# Mutating a minibinder against a HEAT repeat protein

The surface that the binder covered was a stretch of helices and adjoining loops, rich in aromatic side chains and dotted with acidic ones. It belonged to the target, a HEAT repeat domain-containing protein from Actinomycetota. All structures and binding effects described here were computed rather than measured, and they may be mistaken.

Target sequence: MMLGLERRRLIRALVDGDEAERWAAAQALSGRSDRRTVRSVERILEDGGEDAPRAAAAYVLGFSGEIDAAALLARTLADREESVVVRAYAAEALGHLLQYETVLAEVRAAIRGGLRDPAAEVRFWSAFAAGVLGLQETHPHLVHLADTDGNEIAGWWTVAEEAEWALRVLNGEEDPPLPQRA

Starting binder, 69 residues: MKGLKTVYKRIFMRLGLEELEEKVKEFEELKKEFEENNVDTKSEAYILFKTIFEALQEVYEEAKEEAEK

Each candidate was made by mutating the best binder so far, called the reference, and was compared with it.

## The first helix and the aromatic surface

The first candidate was Leu4Phe + Arg10Leu. In the binder's first helix, Leu4 only grazed target Tyr100, Glu174 and Asp175, while Arg10 lay against target Phe128, Trp156 and Leu178 and formed a salt bridge with Glu162.

The candidate ranked worse. Phe4 rested on target Tyr100, and Leu10 on target Phe128, Trp156 and Trp157. This hydrophobic contact probably could not replace the salt bridge, although either mutation may have contributed.

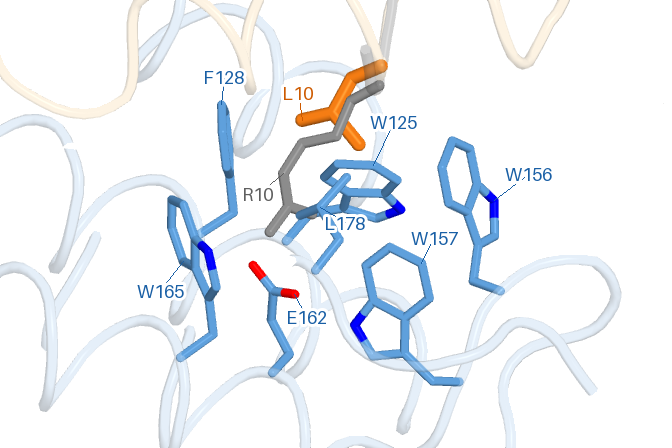
Arg10Leu near target Phe128, Trp156 and Glu162, with the old side chain gray, the new one orange and target residues blue. Here and below, any dashes link polar atoms that lie close in one sampled model; the text goes by what most predictions agree on, which may be fewer bonds.

Lys2Leu + Arg10Val changed the same arginine along with a loop lysine that touched target Val169. The predicted loss was large, and the binder could no longer be placed reliably. Short, branched valine has neither the reach nor the charge of arginine, a plausible cause that this pair did not isolate.

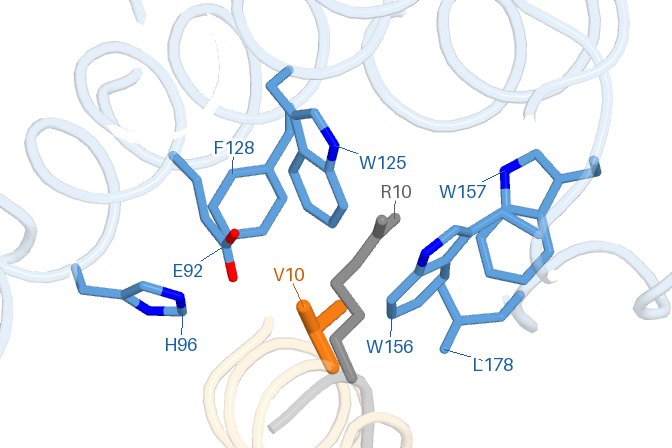
Arg10Val among target Trp125, Phe128, Trp156 and Leu178.

One helical turn along, Arg14Ile replaced a side chain that leaned on target Tyr59, Tyr89 and Trp156, hydrogen-bonded to Tyr89 and paired with Glu92.

The modelled interface deteriorated. Of those partners Ile14 kept only Trp156, and binder Leu15 left target Gln27, though binder Leu4 and Thr6 gained contacts with target Asp175. Arginine can lie against aromatic rings while donating hydrogen bonds to a carboxylate, which likely suited this site better than a purely nonpolar group.

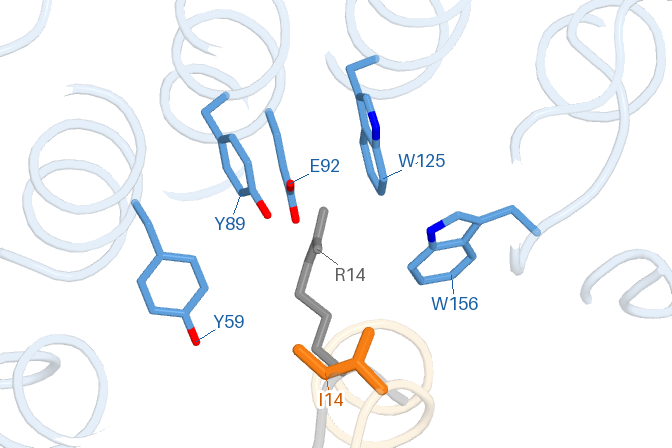
Arg14Ile with target Tyr59, Tyr89, Glu92 and Trp156.

Arg10Gln, made alone, put a neutral amide in place of the charged partner of target Glu162. It came out far behind in the prediction, with no dependable binding arrangement. Polarity alone was apparently insufficient here, suggesting a need for arginine's charge, its length or both.

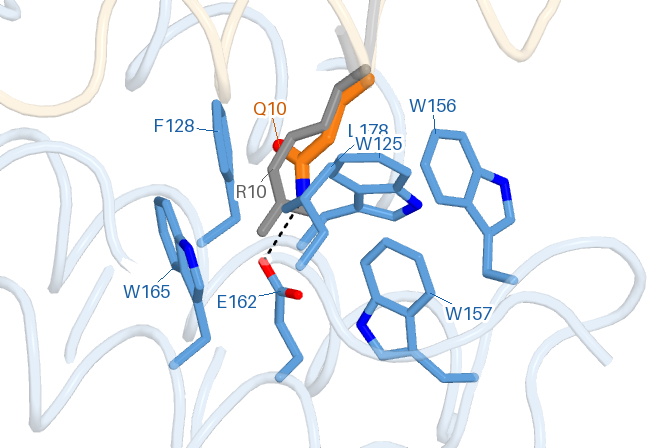
Arg10Gln beside target Phe128, Trp156 and Glu162.

Lys2Leu + Arg10Met again exchanged the lysine beside target Val169 and the arginine that bridged to target Glu162. This pair ranked worse.

The binder shifted, with Met10 against target Trp125, Phe128 and Trp156 and the Leu2 backbone hydrogen-bonded to target Tyr100. Binder Thr6 lost its backbone bond to target Asp175, while Ile11 and Leu15 parted from target His96 and Gln27, respectively. Methionine seemed able to imitate arginine's nonpolar stem but not its charged tip.

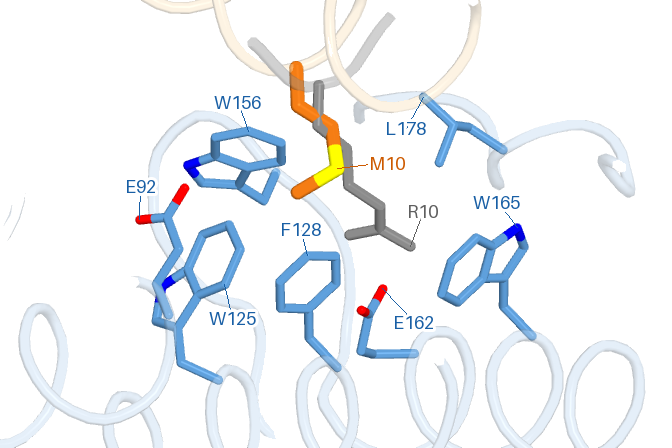
Arg10Met amid target Trp125, Phe128, Trp156 and Glu162.

## The third helix and the central contacts

Glu62Asp shortened an acidic residue in the binder's third helix that had no lasting contact with the target. The ranking was essentially unchanged, and the reference stayed. Asp62 found no steady partner either, consistent with a conservative change outside the interface.

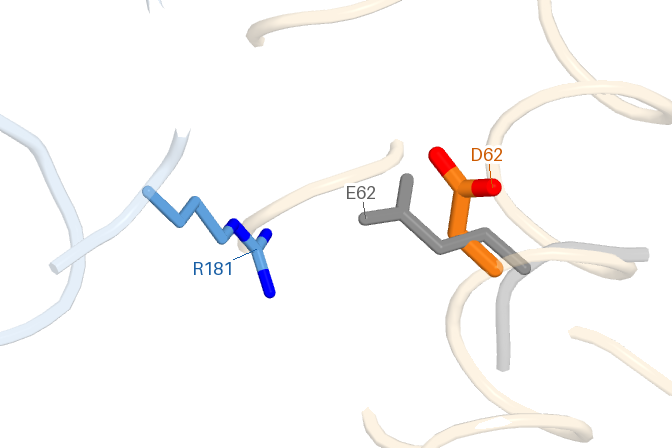
Glu62Asp with target Arg181.

Arg10Ala + Ile11Glu altered neighbours in the first helix: the arginine paired with target Glu162, and an isoleucine seated on target Phe63 and His96. A large predicted loss followed, leaving no trustworthy model of the complex. Alanine removed most of the arginine side chain, and glutamate brought a charge into a packing site near acidic target residues. Either could have been costly.

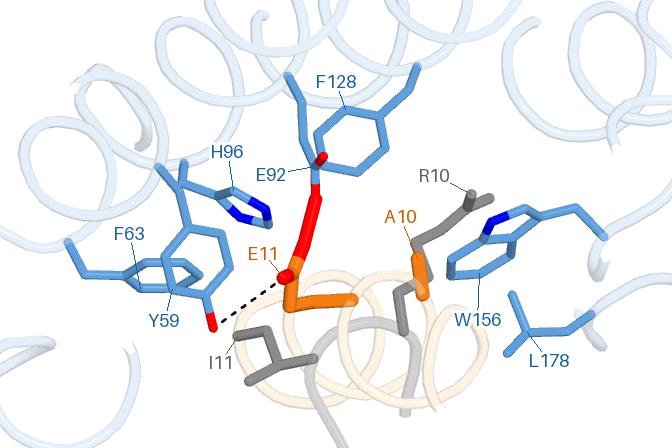
Arg10Ala + Ile11Glu near target Phe63, Glu92, His96 and Phe128.

Next came Arg14Gln + Glu62Asp, changing the partner of target Tyr89 and Glu92 together with the unengaged glutamate. The candidate came out behind in the prediction.

Gln14 touched target Trp23 and Trp156 but made neither the hydrogen bond nor the salt bridge, and Asp62 stayed free. Contacts elsewhere changed as they had with Arg14Ile. Since Glu62Asp alone had been neutral, losing the arginine was the likelier cause.

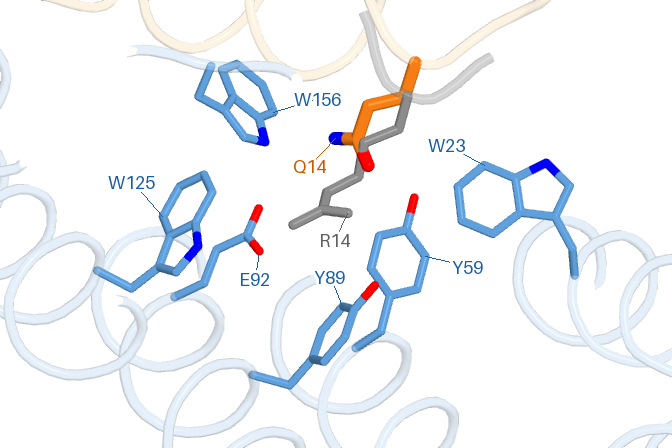
Arg14Gln among target Trp23, Tyr89, Glu92 and Trp156.

Arg14Met + Glu62Gln revisited those positions, removing the positive charge beside target Glu92 and a negative charge outside the interface. It ranked far worse, and its placement on the target was uncertain. Like isoleucine and glutamine, methionine could not supply the salt bridge, but no contacts were available to explain why this loss was larger.

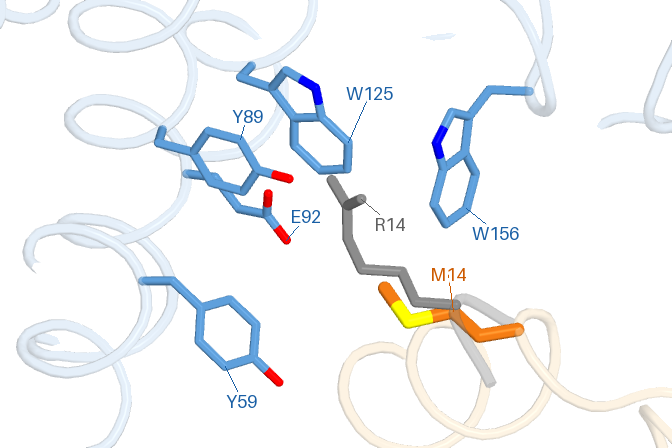
Arg14Met beside target Tyr59, Tyr89 and Glu92.

## The loops flanking the first helix

Met1Lys + Leu15Phe changed a loop residue at each end of the binder's first helix. Met1 had rested on target Tyr100, and Leu15 on target Gln27. The modelled interface improved, and this candidate became the reference.

Lys1 retained the Tyr100 contact, while Phe15 reached target Trp23 as well as Gln27. Binder Glu19 also gained a hydrogen bond to Trp23. A larger aromatic side chain meeting the tryptophan was a plausible source of the gain, but neither mutation was tested alone.

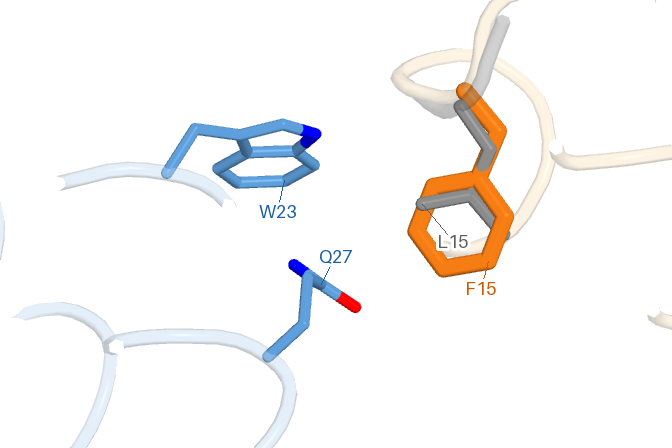
Leu15Phe with target Trp23 and Gln27.

Gly3Val added a side chain where the binder had made only a backbone-to-backbone hydrogen bond with target Glu174. It came out ahead in the prediction and was carried forward.

In place of that bond, Val3 nestled against target Val132, Trp165 and Val169, and the backbones of binder Lys2 and Leu4 gained hydrogen bonds to target Asp175. Valine probably covered a hydrophobic patch that glycine had left open, and its lower flexibility may have steadied the loop.

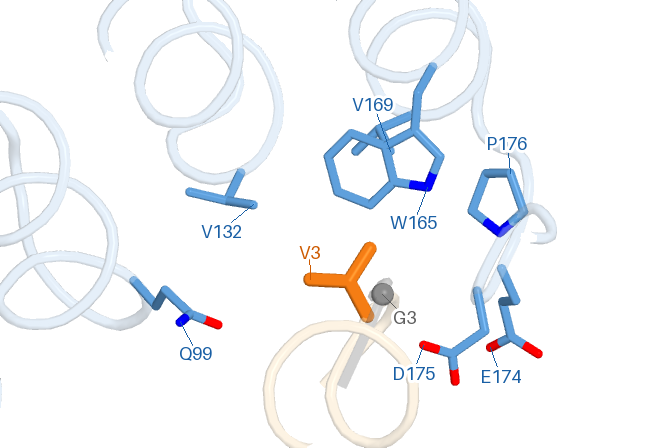
Gly3Val near target Val132, Trp165, Val169 and Asp175.

## The binder's body and the target's acidic loop

Leu48Asp placed a charge in the binder's third helix, at a leucine with no persistent target contact. The result was a predicted gain, and the mutation joined the reference. Asp48 did not engage the target either, so the contacts did not explain the improvement.

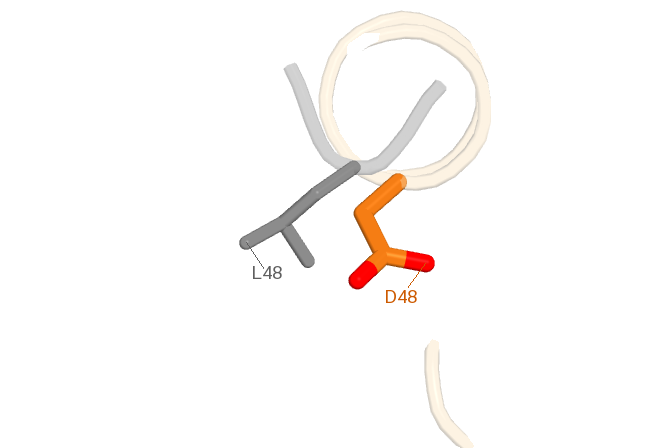
Leu48Asp, with no target residue close enough to be drawn.

Thr6Arg replaced a small first-helix residue that hydrogen-bonded to target Asp175 through both backbone and side chain and sat against Asp175 and Leu178. The modelled interface deteriorated sharply.

Arg6 lay on target Val132 and Trp165 and bonded to the Glu174 backbone, while binder Val3 lost its hold on Val132 and Trp165. Binder Lys2 traded its backbone bond with target Asp175 for one with Tyr100 and a salt bridge to Glu174. The bulky arginine appeared both to disrupt the Asp175 network and to compete with Val3 for its patch.

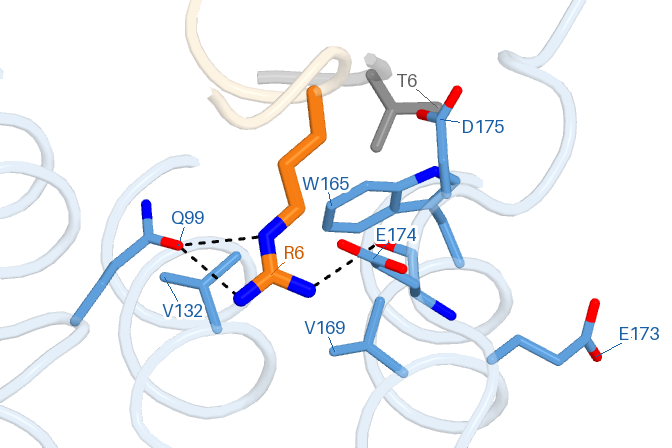
Thr6Arg among target Val132, Trp165, Glu174 and Asp175.

Val3His + Glu19Val changed the valine on target Val132, Trp165 and Val169, plus the second-helix glutamate bonded to target Trp23. The pair ranked worse.

His3 kept Val132 and Val169 and bonded to the target's Glu174 backbone but lost Trp165, and Val19 touched target Gln27 instead of Trp23. Binder Thr6 and Val7 gained some packing, yet the backbones of Lys2, Lys5 and Thr6 lost their bonds to target Asp175. Histidine may have fitted the patch less well, although the missing Glu19 hydrogen bond could also have mattered.

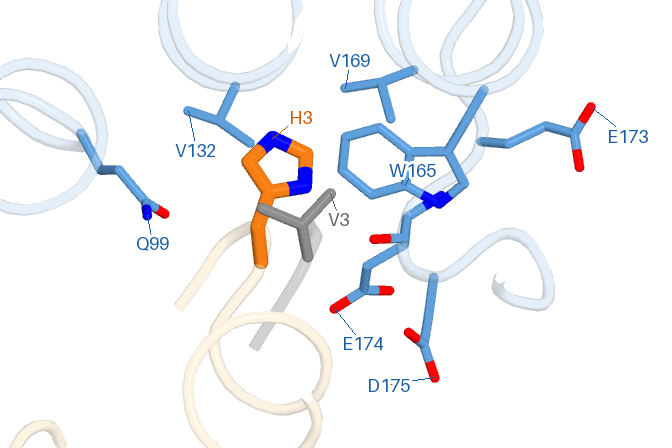
Val3His beside target Val132, Trp165, Val169 and Glu174.

Phe27Tyr added a hydroxyl to a ring in the binder's second helix that had no regular target partner. The prediction stayed about level, and the mutation was not kept. Tyr27 likewise remained out of steady contact, which probably explained the lack of effect.

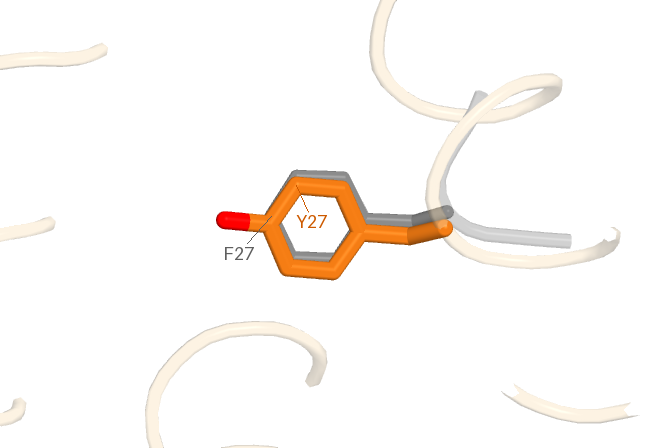
Phe27Tyr in the binder, with no target residue near enough to show.

## The whole interface

The best design overall carried Met1Lys + Gly3Val + Leu15Phe + Leu48Asp. It ranked far better than the starting binder, and its interface was predicted with confidence.

Final binder: KKVLKTVYKRIFMRFGLEELEEKVKEFEELKKEFEENNVDTKSEAYIDFKTIFEALQEVYEEAKEEAEK

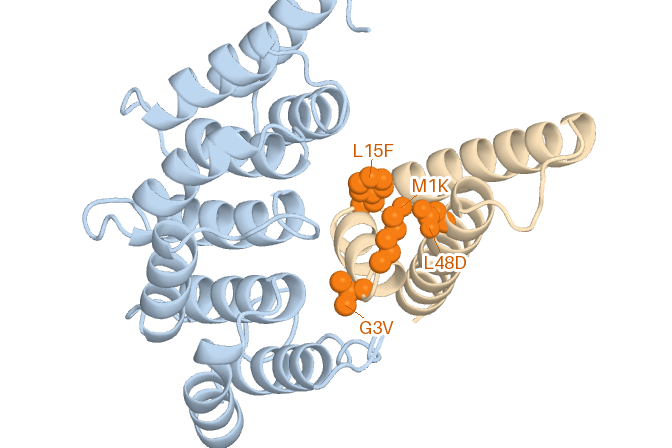
The final complex, with the target pale blue, the binder pale orange and the side chains that differ from the start as orange spheres.

The predictions favored arginine at binder positions 10 and 14, lying against aromatic rings and pairing with target Glu162 and Glu92, respectively. Around them, nonpolar Val7, Ile11 and Met13 covered target Phe128, Phe63 and Trp156, though none was mutated alone. Near the binder's N-terminus, the preferred arrangement was a compact hydrophobic valine at position 3, on target Val132, Trp165 and Val169, with a small hydrogen-bonding threonine at position 6 facing target Asp175. At the helix's other end, aromatic Phe15 and polar Glu19 beside target Trp23 were supported only by paired mutations, while binder Asp48 helped for no visible reason.

The changes to avoid, according to the predictions, were replacing either arginine with a neutral residue and crowding positions 3 or 6 with larger side chains that disturbed the backbone hydrogen bonds to target Asp175.